# An antibody against corrinoid adenosyltransferase

A lone phenylalanine on a loop marks one edge of this site on bacterial corrinoid adenosyltransferase. Beside the loop lie helices rich in charged residues, and an antibody Fv spans both surfaces. Every structure here, and every gain, loss or tie in binding, is computed rather than measured.

Target: MKIYTKTGDKGTTSLLGGERVFKDDQRLNAYGTVDELNSLLGLAAAEIENPELLEVLRGIQAELFEVGVDLATPADSKVKIDRFDTAKAERLESLIDKFEERLPVLKNFILPGGSRAGALLHYARTVCRRAERETAALMKTVEIKNPVLVYLNRLSDLLFVLARYCNKIDGAPEIIWKK

Starting antibody: VH: EVQLVESGGGLIQPGGSLRLSCVVSGFTLSDYAMSWIRQAPGKGLEWVSVIYVGGRTYYADSVKGRFTISRDSSQNTLYLQMNSLRAEDTAVYYCARGRWLLEAWGQGTLVTVSS VL: DIQMTQSPSPLSASVGDRVTITCQASQDIFRKLNWYQQKPGKAPKLLIHDAYYLYAGVPSRFSGSGSGTDFTFTISSLQPEDIATYYCQQYFFLPYTFGGGTKVEIK

Heavy and light chain residues carry the prefixes H: and L:, target residues have none, and numbering is sequential along each chain. Each trial modifies the working design, the best so far, and its substitutions are kept only if they improve on it.

## The helices and their flanks

Trial 1 is L:Y53Q, at a CDR-L2 tyrosine that hydrogen-bonds to E132 and rests against L149 and N153. The variant seems, by prediction, to bind far less strongly than the working design. No reliable bound structure emerges. Glutamine can also form hydrogen bonds, so the loss may reflect the missing ring and its reach.

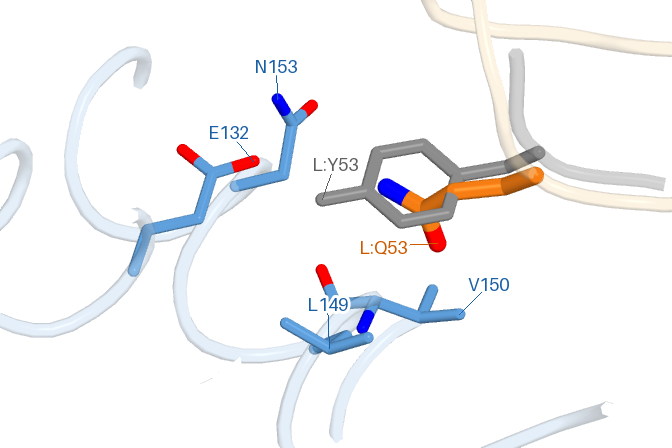
L:Y53Q near E132, L149, V150 and N153, with the old side chain gray, the new one orange and target residues blue. The close-ups each come from a single predicted structure, whose polar contacts are dashed; the text follows the consensus of the predictions, so the two can differ.

Trial 2, H:R99K, changes a CDR-H3 arginine that forms salt bridges with D97 and E100. Judged against the working design, it confers greatly diminished predicted binding, and the antibody cannot be placed with confidence. Lysine keeps the charge, but its single amino group probably spans neighboring acids less well than arginine's broad guanidinium.

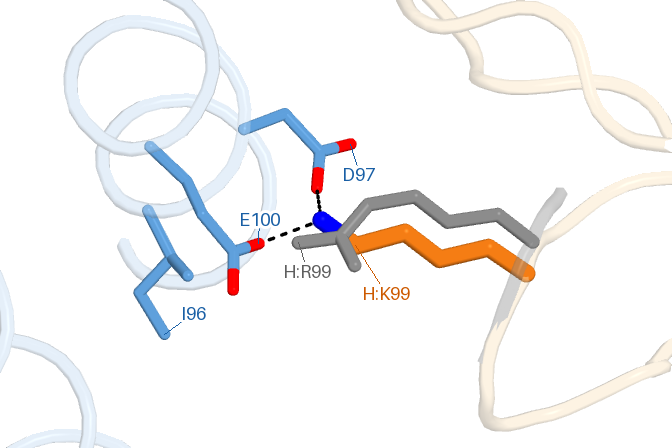
H:R99K near I96, D97 and E100.

Trial 3 combines H:R56Y/L101G with L:F30L/K32R. H:R56 lies against E101 and hydrogen-bonds to it and to the L103 backbone, while H:L101 grazes E93 and R154. L:F30 touches F109, the loop phenylalanine, and L:K32 pairs with D157. With these applied, modelled binding is sharply reduced. There is no dependable pose, and no single substitution can be blamed.

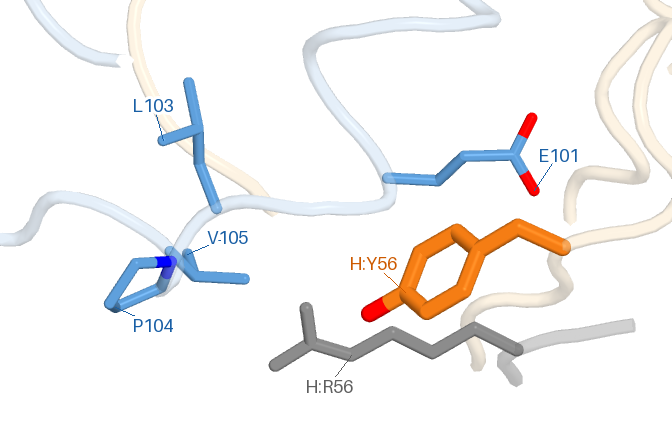
H:R56Y near E101, L103, P104 and V105.

## CDR-L2 and the rim of the site

Trial 4, L:Y55H, alters a CDR-L2 residue with no persistent target contact. Swap it in and the antibody ends up a stronger predicted binder, so this becomes the working design. The histidine makes no persistent contact either, leaving the gain unexplained by the interface.

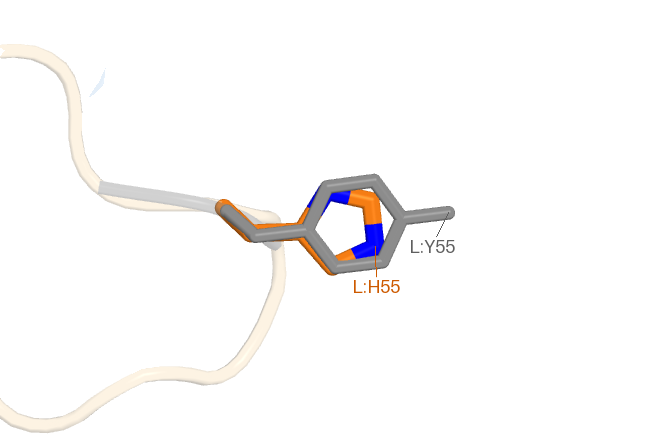
L:Y55H, with no target residue close enough to draw.

Trial 5 is H:G54N, at a CDR-H2 glycine whose backbone hydrogen-bonds to E101. All told, the variant is predicted to bind much more weakly. Its placement is uncertain. Asparagine might disturb that backbone bond, but this does not show that every side chain would.

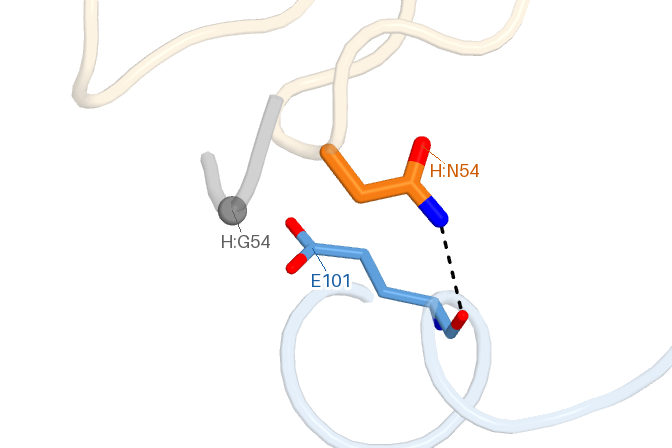
H:G54N near E101.

## The target loop

Trial 6, L:F93V, replaces a CDR-L3 ring lying along L106, K107 and N108. The variant appears in the model to bind far less strongly, with no trustworthy pose. Valine is hydrophobic too, but probably too short to cover this stretch.

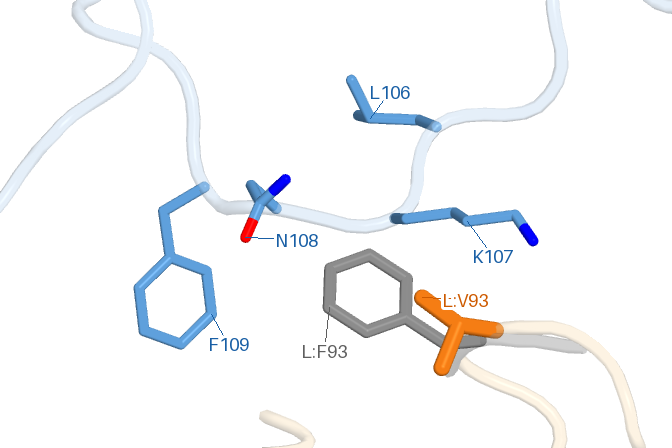
L:F93V near L106, K107, N108 and F109.

Trial 7 joins H:V53T/G55D to L:F30L/F92S. H:V53 brushes E101, the H:G55 backbone hydrogen-bonds to it, and both phenylalanines contact F109. Relative to the working design, the set confers essentially no change in predicted binding and is not kept. The heavy chain contacts persist, and L:L30 still meets F109. L:S92 loses touch, but L:D28 and L:F93 now reach that ring, perhaps compensating.

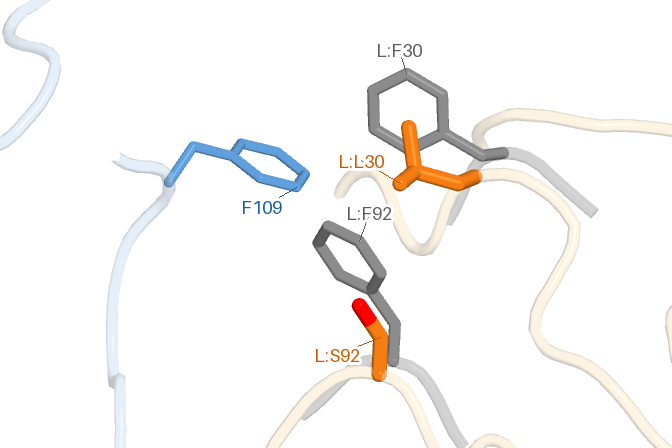
L:F30L/F92S near F109.

## Across the charged face

Trial 8, H:W100S, changes a CDR-H3 tryptophan that leans on E93 and R154 and hydrogen-bonds to D97. With it applied, computed binding is roughly maintained, and the tryptophan stays. Serine makes no lasting contact, which suggests that the large ring contributes less than its footprint implies.

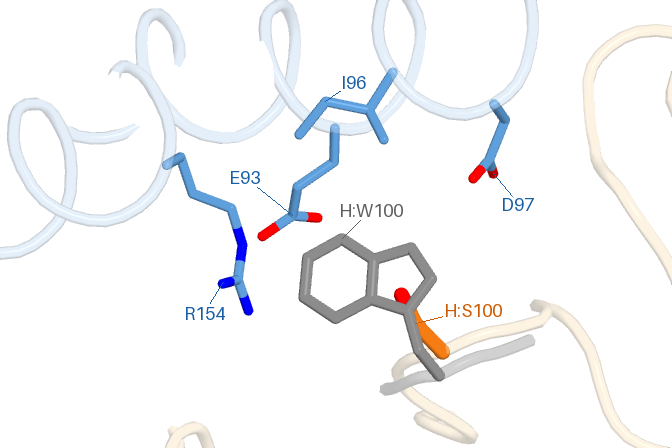
H:W100S near E93, I96, D97 and R154.

Trial 9, L:K32D, reverses the charge of the CDR-L1 lysine paired with D157. Swap it in and the antibody is expected to be a far weaker binder. No convincing complex forms, plausibly because a salt bridge gives way to repulsion between acids.

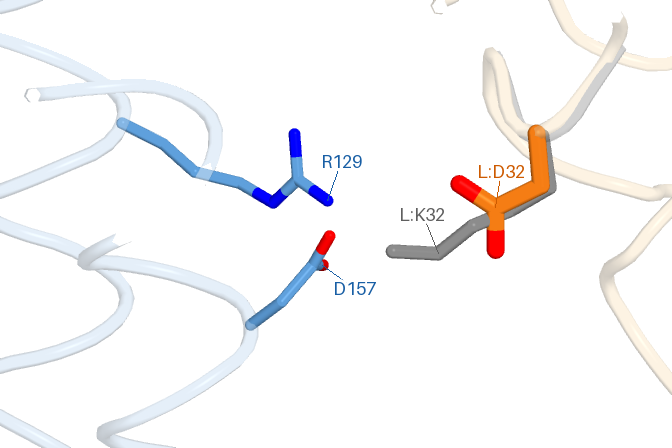
L:K32D laid onto the earlier design's pose, near R129 and D157.

Trial 10 is H:Y52H/Y58S/L101F. The CDR-H2 tyrosines sit against E101 and V105 respectively, and the leucine skims E93 and R154. All told, predicted binding is much weaker, and the pose is unresolved. Lost tyrosine surface or added bulk in CDR-H3 could each be responsible.

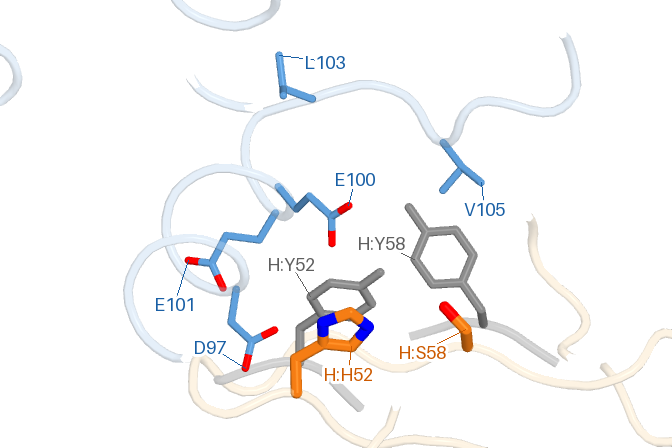
H:Y52H/Y58S near D97, E100, E101, L103 and V105.

Trial 11 combines H:G54A/L101Y with L:R31Y/F92I. The glycine backbone bonds to E101, the leucine lightly touches E93 and R154, and L:F92 meets F109. L:R31 pairs with E132 but lies near the like-charged R129. The variant seems, by prediction, to bind far less strongly. Without a reliable structure, these effects cannot be separated.

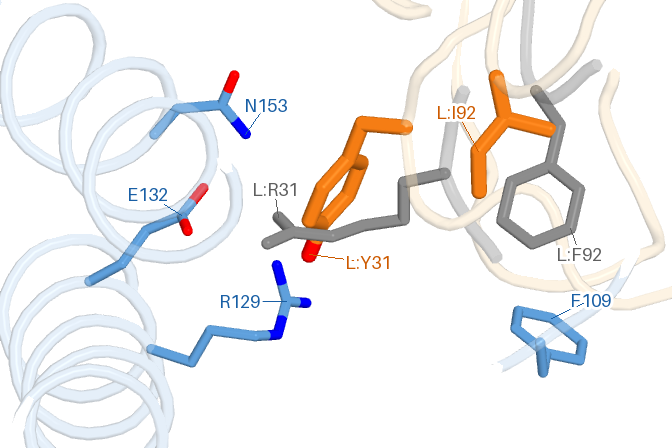
L:R31Y/F92I near F109, R129, E132 and N153.

Trial 12 pairs H:L101V with L:L54F/F93R. H:L101 only skims E93 and R154, and L:L54 only K145, whereas L:F93 covers L106 through N108. Judged against the working design, the set confers greatly diminished modelled binding and no secure pose. Losing the L:F93 ring would fit trial 6, though it is not isolated here.

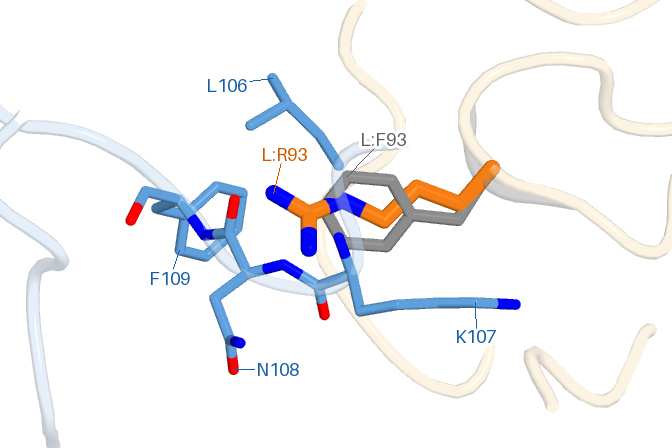
L:F93R laid onto the earlier design's pose, near L106, K107, N108 and F109.

## The glutamates from E90 to E101

Trial 13, H:E103R, reverses the charge of a CDR-H3 glutamate close to E93. With it applied, predicted binding is greatly enhanced, and the variant becomes the working design. The arginine forms salt bridges with E90 and E93. Turning repulsion into attraction apparently outweighs its new proximity to the positive R154.

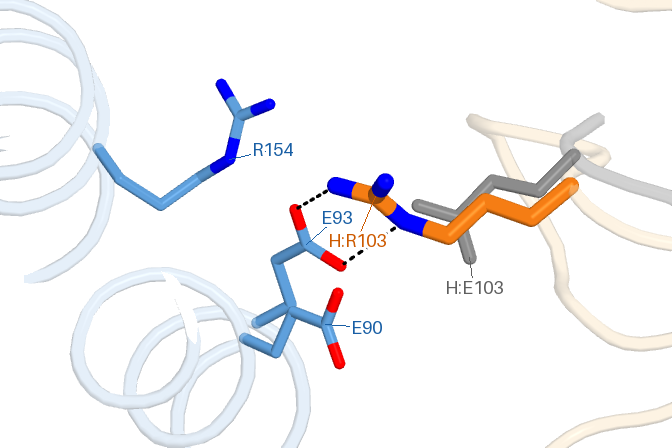
H:E103R near E90, E93 and R154.

Trial 14, H:G54K, returns to the glycine whose backbone bonds to E101. Swap it in and the antibody is predicted to bind much like the working design, so it is not adopted. The bond survives, and the lysine lies against E101. There is evidently room for a side chain, at least now that H:R103 is present.

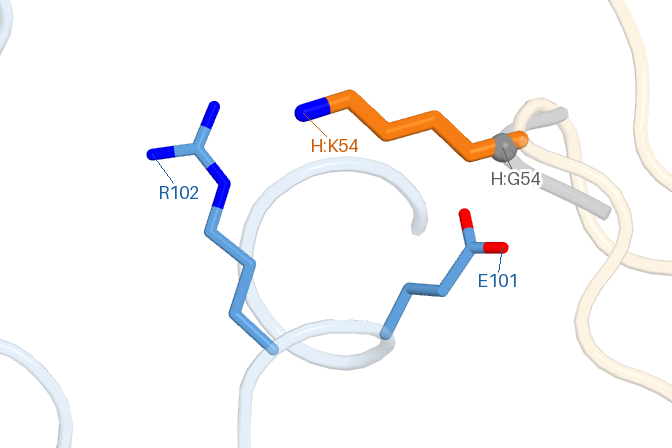
H:G54K near E101 and R102.

Trial 15, H:G54D, puts an acid at that same backbone contact with E101. All told, the variant is expected to bind far more weakly, and its position cannot be established. Repulsion from E101 is plausible, but neutral asparagine also fared badly. Their shared short, branched shape may suit this spot less than a flexible lysine does.

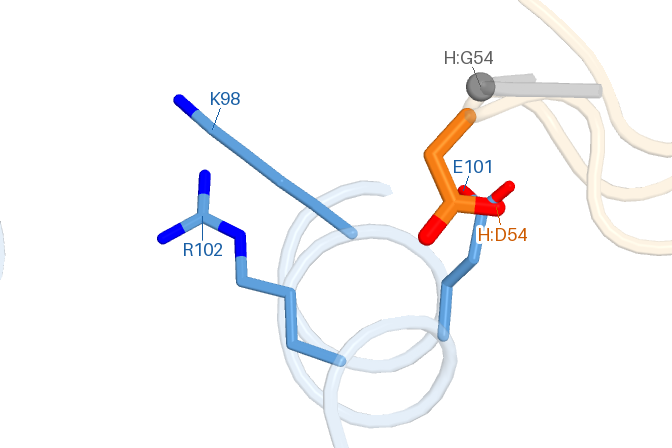
H:G54D laid onto the earlier design's pose, near K98, E101 and R102.

## CDR-H1, CDR-L1 and their neighbors

Trial 16 combines H:A33V/R56K with L:F30M/F92I. The alanine just reaches D97, the arginine lies against E101 and bonds to it and the L103 backbone, and both phenylalanines touch F109. The variant seems, by prediction, to bind more strongly, and all its substitutions carry forward. H:V33 now sits against D97, and H:K56 preserves the arginine's contacts. L:M30 and L:I92 still meet F109, joined by L:D28. A closer fit may explain the gain, but the credit belongs to the set.

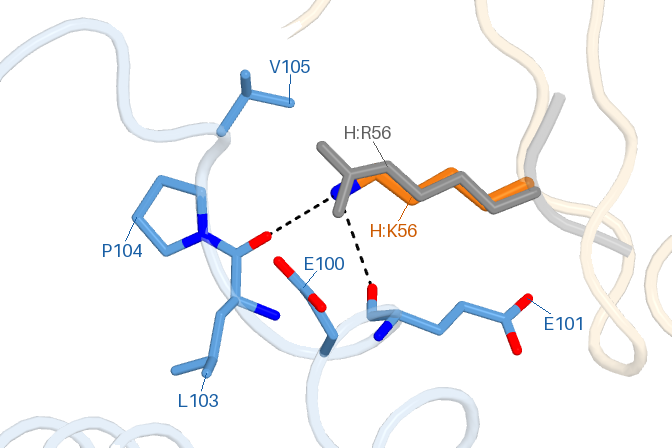
H:R56K near E100, E101, L103, P104 and V105.

Trial 17 joins H:L29F/L101I to L:R31N. H:L101 grazes E93 and R154, while neither H:L29 nor, by now, L:R31 holds a steady target contact. Judged against the working design, the set confers improved predicted binding and is kept. L:N31 hydrogen-bonds to N153, H:I101 remains marginal, and H:F29 makes no lasting contact. Elsewhere, H:Y52 reaches D97, H:R103 no longer lies close to R154, and H:W100 trades E93 and its D97 bond for I96 and D157. The new hydrogen bond and these shifts may both help.

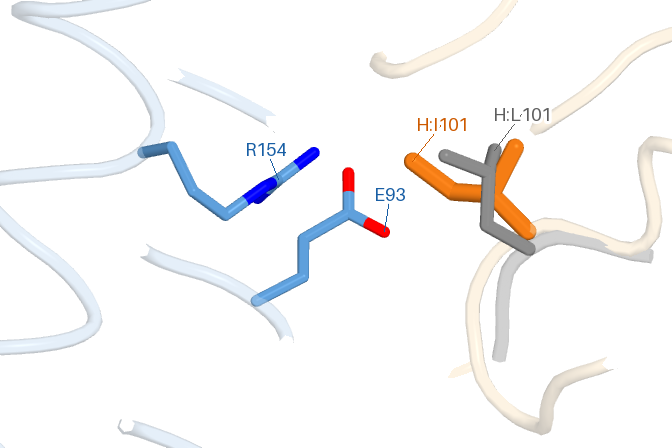
H:L101I near E93 and R154.

## The assembled interface

The best design overall carries H:L29F/A33V/R56K/L101I/E103R and L:F30M/R31N/Y55H/F92I. It has a confidently modelled interface and is predicted to bind far more strongly than the starting antibody.

Final antibody: VH: EVQLVESGGGLIQPGGSLRLSCVVSGFTFSDYVMSWIRQAPGKGLEWVSVIYVGGKTYYADSVKGRFTISRDSSQNTLYLQMNSLRAEDTAVYYCARGRWILRAWGQGTLVTVSS VL: DIQMTQSPSPLSASVGDRVTITCQASQDIMNKLNWYQQKPGKAPKLLIHDAYYLHAGVPSRFSGSGSGTDFTFTISSLQPEDIATYYCQQYIFLPYTFGGGTKVEIK

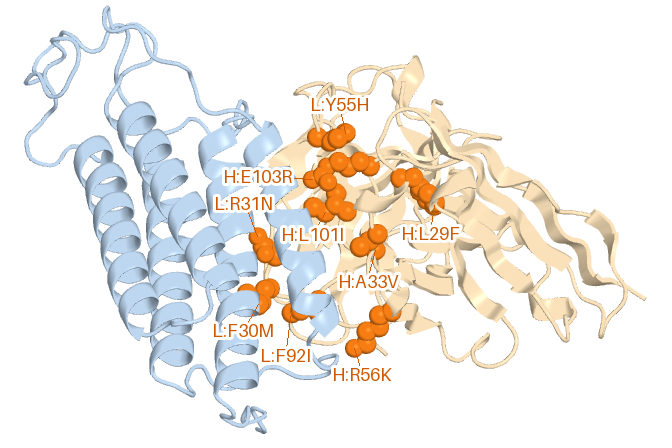
The whole final complex, with the target pale blue, the antibody pale orange and side chains that differ from the start as orange spheres.

## What the target wants

The predictions favor positive side chains opposite the target's acids: arginine at H:103 for E90 and E93, arginine at H:99 for D97 and E100, and lysine at L:32 for D157. They also favor tyrosine at L:53, against E132, L149 and N153, and phenylalanine at L:93, along the loop from L106 to F109.

E101 is held by backbone hydrogen bonds from H:54 through H:56, with glycine or lysine acceptable at H:54. Within the combinations tried, F109 accepts nonaromatic hydrophobic partners at L:30 and L:92, and N153 accepts asparagine at L:31. Tryptophan at H:100 appears dispensable where tested, while histidine at L:55 is favored for reasons the contacts do not reveal.

The predictions argue against acids at H:103, L:32 and H:54, asparagine at H:54, lysine at H:99, and replacing the rings at L:53 and L:93 with smaller side chains.